# Stepwise substitutions in a minibinder for a class II aldolase/adducin domain protein

The target was a class II aldolase/adducin N-terminal domain-containing protein from Gemmatimonadota.

Target sequence: MALCCRQLAAQGLIAGRDGNLSVRLAPDRVLVTPSGFIKSLVTAADMVEVDLTGKPRTGGTRKPTSELDLHLRILRHRPDVLAVVHAHPPTATGFAVAGEEIPGNLLPELIFVVGPVPLVPFGMPGTPELGDRIVPYIEANRHQALLLANHGAVTMGRTLDEAWIRMESLEHAARIIAAARGLGDPKPLTARAVERLEALRAQVQREKDA

Starting binder sequence: NDEEERYMRDYRYQLSRLFKRLRRIMERAEENEDDDDEDDEEEFERDMREWMRELDALFRRRFEFMLRQAERQQ

The predicted pose of the binder on its target:
Amino acid sequence: MALCCRQLAAQGLIAGRDGNLSVRLAPDRVLVTPSGFIKSLVTAADMVEVDLTGKPRTGGTRKPTSELDLHLRILRHRPDVLAVVHAHPPTATGFAVAGEEIPGNLLPELIFVVGPVPLVPFGMPGTPELGDRIVPYIEANRHQALLLANHGAVTMGRTLDEAWIRMESLEHAARIIAAARGLGDPKPLTARAVERLEALRAQVQREKDA
Amino acid sequence: NDEEERYMRDYRYQLSRLFKRLRRIMERAEENEDDDDEDDEEEFERDMREWMRELDALFRRRFEFMLRQAERQQ
């Protein structure tokens, strides 16, 4: 987990003390990044273990991320999710600031690797309000990525690597789409091509969940 | 830094090649859009699953490289 924090910082997806990660170690055991740490310098000893209610399980002095509620809302509602990455990818966050969804019909790699990326209405970071905003998007729809209005992005996976790849792919796609819009009106994939990709993705995800 | 630059150039090249292949898979799928041939669906699924395996391998290799770089900076 500490290595992923350092790599996200090296990739420019996390700046300074922003961004936070969580990994489910067991059904009621969660490992999270600490608050107030520069993510390029964080170590394994700095991580904080909590239960699904946010209660620390270790007697350590470190505080969990100030965005703990965001992570716990996801992990409680989605037993299939074992890792959550929250970051401020510059281009993807630009869509969130502009109040725009990242289009789901332009890039096959976005469709297949990341899936649908809804734009969640603004909720105050570090408060239960943000958690309340995301619940409708994770409860019934099994989304693996969300844009958070005026804030950033969150990705989910069955492993930390899967959540990390989704965050990288999200920012990659956002860069391409922003560039394409700068040149003119992007040409979408056909509806049938999108449906075929989505159907195959859903099948692959069910196979991984089994 | 020179090692990172060389790696990132190769990574971008391999990723570009992989995305070109994806575009060819999608072009073929769009050309056959009105064709309900079961063989076309099987080919599409096979090509997409192979593409996904290659993408996963590329990202896994990058993750391993990033681990090595992070360890050197400790």

All structures and changes in binding described here were computed, and none was measured.

(1) The first substitution was Glu33 to Asp, in the binder's first helix. The glutamate had hydrogen-bonded to the target's Thr190 and rested against Thr190 and Arg192. Computationally, the binder carrying Asp33 bound comparably to the baseline, which remained the starting design. The shorter side chain no longer reached Thr190, and the binder's Glu30 lost its hydrogen bond to the backbone of that residue. Asp33 stayed against Arg192, however, and formed a salt bridge with it, which may have offset those losses.

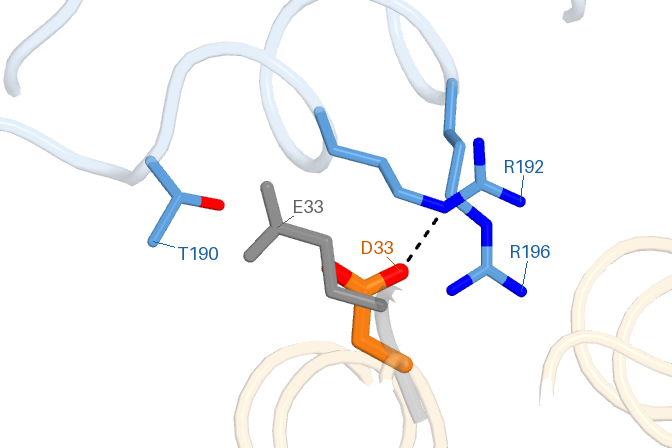
Glu33 to Asp is shown with the target's Thr190, Arg192 and Arg196, with the old side chain in gray, the new one in orange and target residues in blue, as in all the close-ups. These views use one predicted model apiece and draw its polar contacts as dashes; only those that persist from model to model count as bonds in the text.

(2) Phe63, in the binder's second helix, was changed to Ala. Its ring had only grazed the target's Asp161. Predicted binding went up, and the variant became the baseline. Ala63 was likewise marginal to the interface, and the contacts changed elsewhere. The binder's Glu4 gained a salt bridge with the target's Arg6 and its Tyr11 a hydrogen bond to Glu168, while its Met52 came away from Val204. Removing a bulky ring that contributed little may have let the helices settle differently on the target.

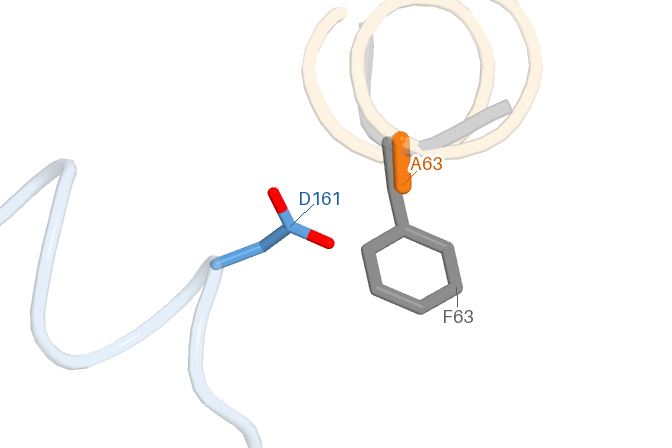
Phe63 to Ala is shown beside the target's Asp161, with the old binder superimposed on the new pose.

(3) Met26 to Val was evaluated next, at a first-helix position where methionine lay against the target's Pro108, Ala193 and Leu197. This binder was predicted to bind far more strongly than the baseline, and replaced it. Valine kept Pro108 and Leu197 and exchanged Ala193 for Leu189. In addition, the binder's Arg23 came to rest on Pro108, and its Met52 regained Val204. A compact, branched side chain probably suited this hydrophobic patch better than a long, flexible one, allowing neighbouring residues to seat as well.

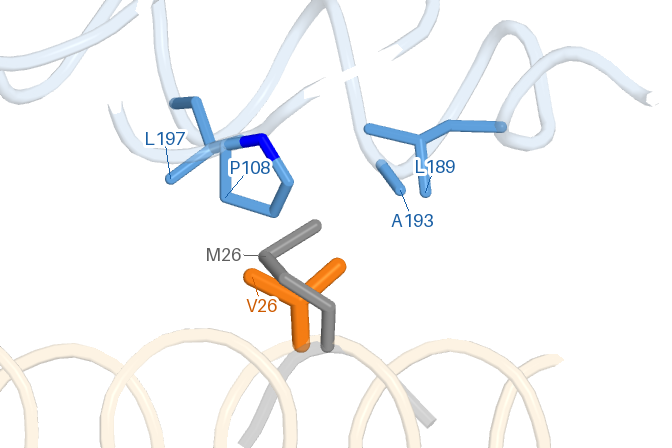
Met26 to Val is shown among the target's Pro108, Leu189, Ala193 and Leu197.

(4) One helical turn further on, the binder's Glu30 was changed to Asn. The glutamate had lain across the target's Leu189, Thr190 and Ala193 and hydrogen-bonded to the backbone of Thr190. Set against the baseline, the Asn30 variant was a weaker binder in the prediction and was not kept. Asparagine made a hydrogen bond to Thr190 but none of the former packing. The binder's Val26 also lost Leu189, and its Glu33 lost the hydrogen bond to Thr190. Asparagine was probably too short to cover this surface while reaching the backbone.

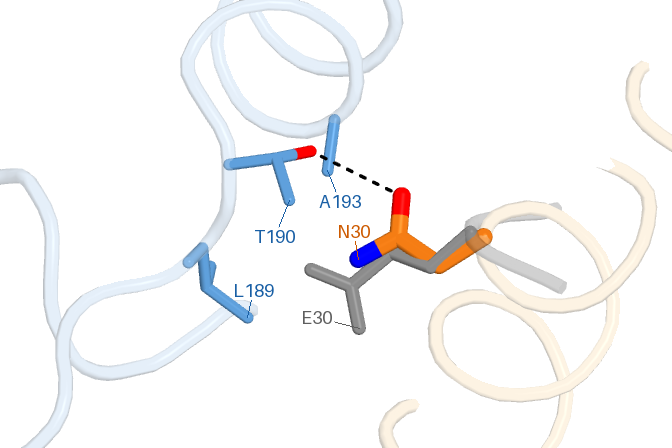
Glu30 to Asn is shown with the target's Leu189, Thr190 and Ala193.

(5) The binder's Glu33, still hydrogen-bonded to the target's Thr190 and in contact with Thr190 and Arg192, was then changed to Pro. The substitution weakened the predicted affinity and was discarded. Proline scarcely met Arg192, and the binder's Val26 lost Leu189. A backbone hydrogen bond from the binder's Ala29 to Arg196 and a salt bridge from its Asp40 to Arg192 evidently did not compensate. Unlike the aspartate of step 1, proline offered no charge to Arg192, and its lack of an amide hydrogen may also have disturbed the end of the helix.

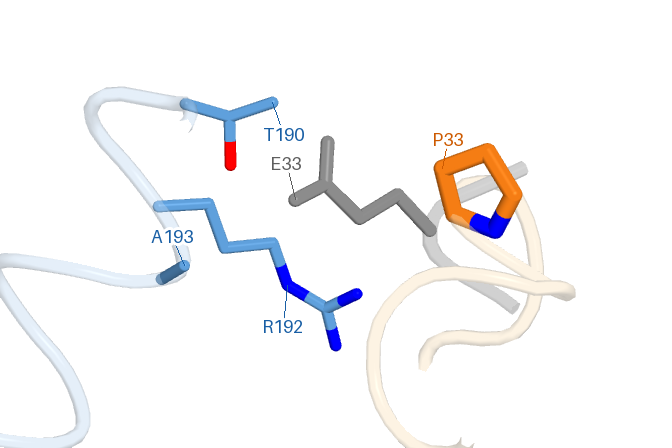
Glu33 to Pro is shown with the target's Thr190, Arg192 and Ala193.

(6) Phe19, in the binder's first helix, was changed to Tyr. Its ring had sat against the target's Glu109 and His172. Computationally, the binder carrying Tyr19 bound about as well as the baseline, and Phe19 was retained. Tyrosine preserved the ring contacts and added a hydrogen bond to the target's Ser169. A hydroxyl must give up water to make such a bond, so the net gain may have been negligible.

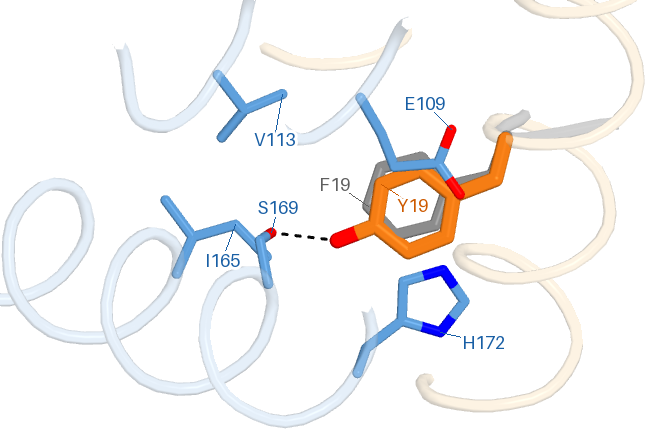
Phe19 to Tyr is shown with the target's Glu109, Val113, Ile165, Ser169 and His172.

(7) The same substitution was made in the binder's second helix, Phe59 to Tyr, where the ring had leaned on the target's Ile165. Predicted binding was essentially flat, and the baseline stood. Tyrosine kept Ile165 and extended to Asp161, but formed no hydrogen bond there. Slightly wider contact at this position apparently counted for little.

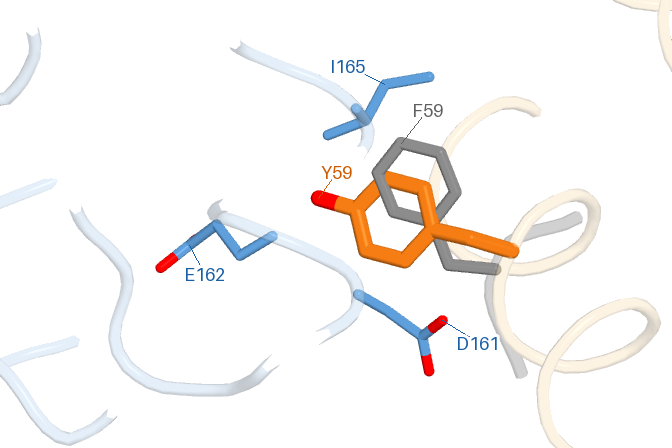
Phe59 to Tyr is shown with the target's Asp161, Glu162 and Ile165.

(8) Phe59 to Lys was evaluated next, again replacing the binder ring that lay on the target's Ile165. This binder was expected to bind more strongly than the baseline, and it was carried forward. Lysine maintained the contact with Ile165. The binder's Leu55 took over from its Leu15 against that same residue, and its Glu4 gained a hydrogen bond to the target's Gln7. The positive charge may have suited the nearby acidic Asp161 and Glu162. However, no salt bridge to them appeared, and Lys59 lay close to the like charge of the target's Lys208, so the contacts did not fully explain the gain.

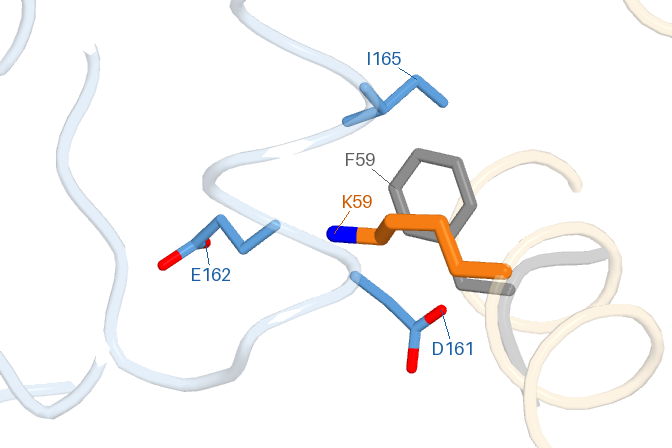
Phe59 to Lys is shown with the target's Asp161, Glu162 and Ile165.

(9) Glu30 to Asn was repeated on the baseline that now contained Lys59. As before, the binder's glutamate had covered the target's Leu189, Thr190 and Ala193 and bonded to the Thr190 backbone. The variant was again a weaker predicted binder and was set aside. Asn30 made only its hydrogen bond to Thr190, while the binder's Val26 parted from Leu189 and its Glu33 from Thr190. The links from the binder's Ala29 to Arg196 and Asp40 to Arg192, seen in step 5, reappeared without rescuing it. The repetition supported the inference that position 30 needed the reach of glutamate.

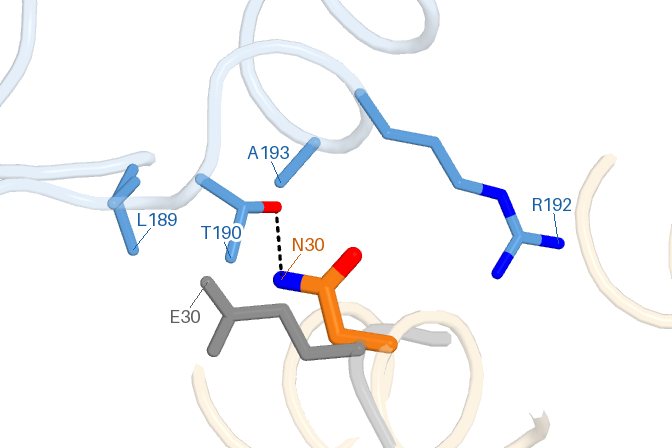
Glu30 to Asn is shown with the target's Leu189, Thr190, Arg192 and Ala193.

(10) Gln73, near the end of the binder's second helix, was changed to Glu. The glutamine had only brushed the target's Leu3 and Arg6. The substitution left the computed affinity about where it was and was not adopted. Glu73 did form a salt bridge with Arg6, but an ion pair at a mobile helix end competes with water, which may explain why it added nothing discernible.

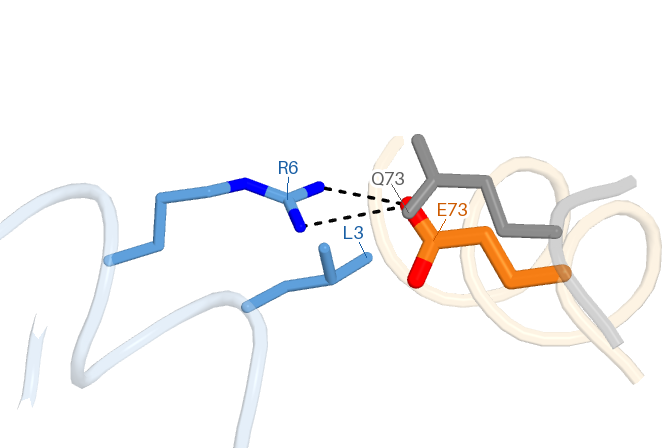
Gln73 to Glu is shown with the target's Leu3 and Arg6.

(11) Met48, in the binder's second helix, was changed to Glu. The methionine had nestled among the target's Phe112, Leu197 and Leu200. Computationally, the binder carrying Glu48 bound far less favorably than the baseline, and it was rejected. Glutamate formed a salt bridge with the target's Arg196 and still touched Leu200, but it gave up Phe112 and Leu197, and the binder's Val26 lost Leu189. The likely cause was the loss of hydrophobic packing together with the cost of placing a charge in a nonpolar site.

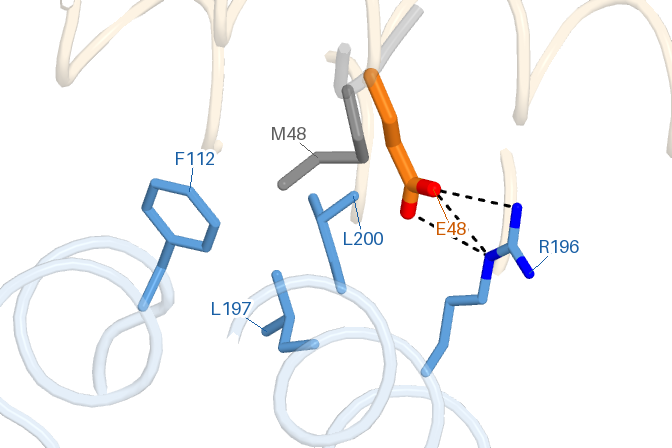
Met48 to Glu is shown with the target's Phe112, Arg196, Leu197 and Leu200.

(12) Glu41, earlier in the same binder helix, was changed to Ser. It had formed salt bridges with the target's Arg192 and Arg196. Predicted binding held level, and the baseline was unchanged. Serine lost the salt bridges and made only glancing contact with Arg196, while the binder's Lys59 picked up a contact with Asp161. These ion pairs seemed dispensable, perhaps because water and other acidic binder residues could satisfy the arginines.

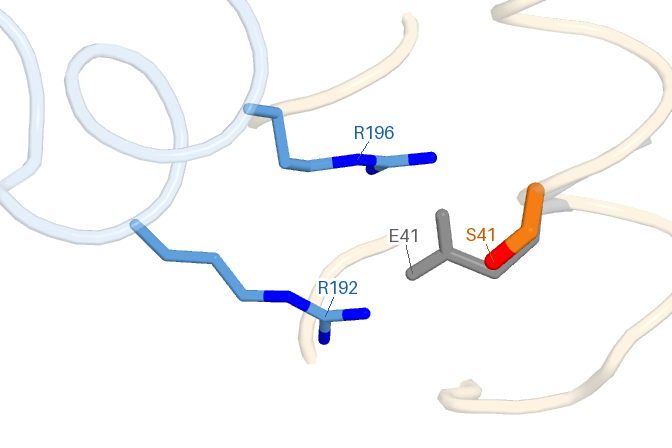
Glu41 to Ser is shown with the target's Arg192 and Arg196.

(13) Glu45 to Thr was evaluated at a second-helix position where the glutamate had rested on the target's Leu200. This binder was predicted to bind about as strongly as the baseline, so Glu45 stayed. Threonine made no lasting contact with the target. The original contact was probably peripheral, since the binder's Met48 also covered Leu200.

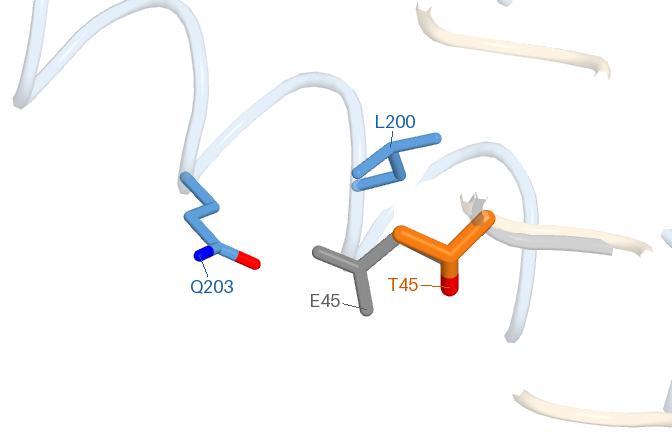
Glu45 to Thr is shown with the target's Leu200 and Gln203.

(14) The binder's Met48, in contact with the target's Phe112, Leu197 and Leu200, was changed to Leu. Set against the baseline, the variant was an equivalent binder in the model and did not displace it. Leucine reproduced the methionine's contacts. Elsewhere, the binder's Leu22 reached Phe112 and its Lys59 formed a salt bridge with Glu162, while its Val26 lost Leu189. Taken with step 11, this suggested that the site required a hydrophobic side chain of about this size rather than methionine itself.

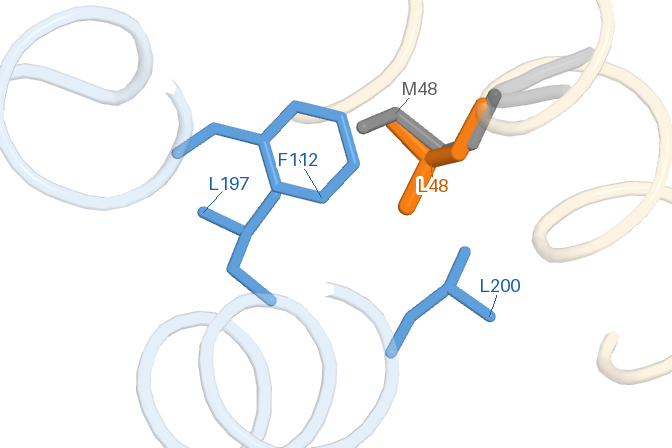
Met48 to Leu is shown with the target's Phe112, Leu197 and Leu200.

(15) The binder's Glu30, which lay on the target's Leu189, Thr190 and Ala193 and bonded to the Thr190 backbone, was changed to Leu. The substitution lowered the predicted affinity and was dropped. Leucine packed against Thr190 and Ala193 but could not make the hydrogen bond, and neither it nor the binder's Val26 touched Leu189. Asparagine had supplied a polar group without the packing, and leucine supplied some packing without the polar group. Glutamate was probably preferred because it provided both.

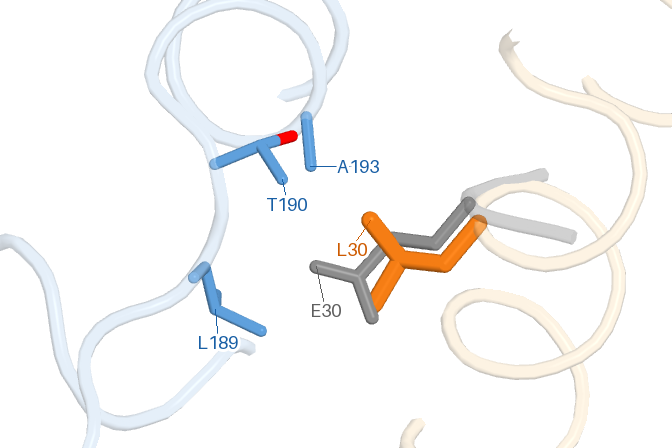
Glu30 to Leu is shown with the target's Leu189, Thr190 and Ala193.

The best design was the one reached in step 8, which combined Phe63 to Ala, Met26 to Val and Phe59 to Lys. It was predicted to bind far better than the starting design, and its interface was modelled with confidence.

Final binder sequence: NDEEERYMRDYRYQLSRLFKRLRRIVERAEENEDDDDEDDEEEFERDMREWMRELDALKRRRAEFMLRQAERQQ

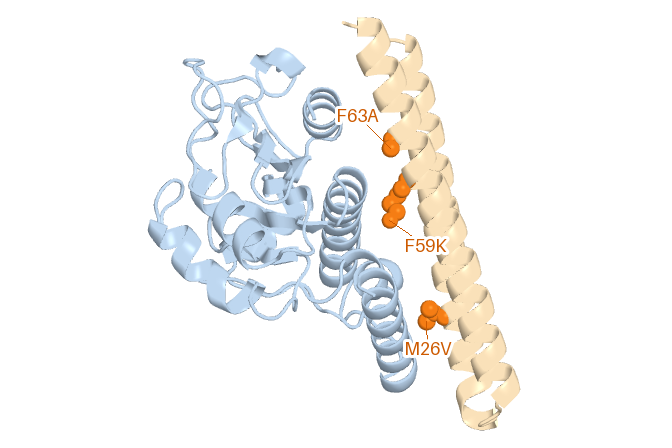
The whole final complex is shown with the target in pale blue, the binder in pale orange and the side chains that differ from the start as orange spheres.

For this target, the predictions favored a binder that covers the hydrophobic surface formed by Pro108, Phe112, Leu189, Leu197 and Leu200. This called for compact valine at binder position 26 and a nonpolar side chain, methionine or leucine, at 48. The binder's Leu22, Phe44, Trp51 and Met52 also lay on this surface, although they were not varied. Beside it, the predictions favored glutamate at 30, to lie along the target's Leu189 and reach the Thr190 backbone, and accepted either acidic residue at 33, facing Arg192. Either phenylalanine or tyrosine served at 19. Near the target's Asp161 and Ile165, lysine at 59 and alanine at 63 were preferred to the aromatic residues tried there.

The predictions argued against a negative charge at binder position 48, proline at 33, and asparagine or leucine at 30. Positions 41, 45 and 73 tolerated the substitutions tried, and gaining or losing a peripheral salt bridge made little computed difference.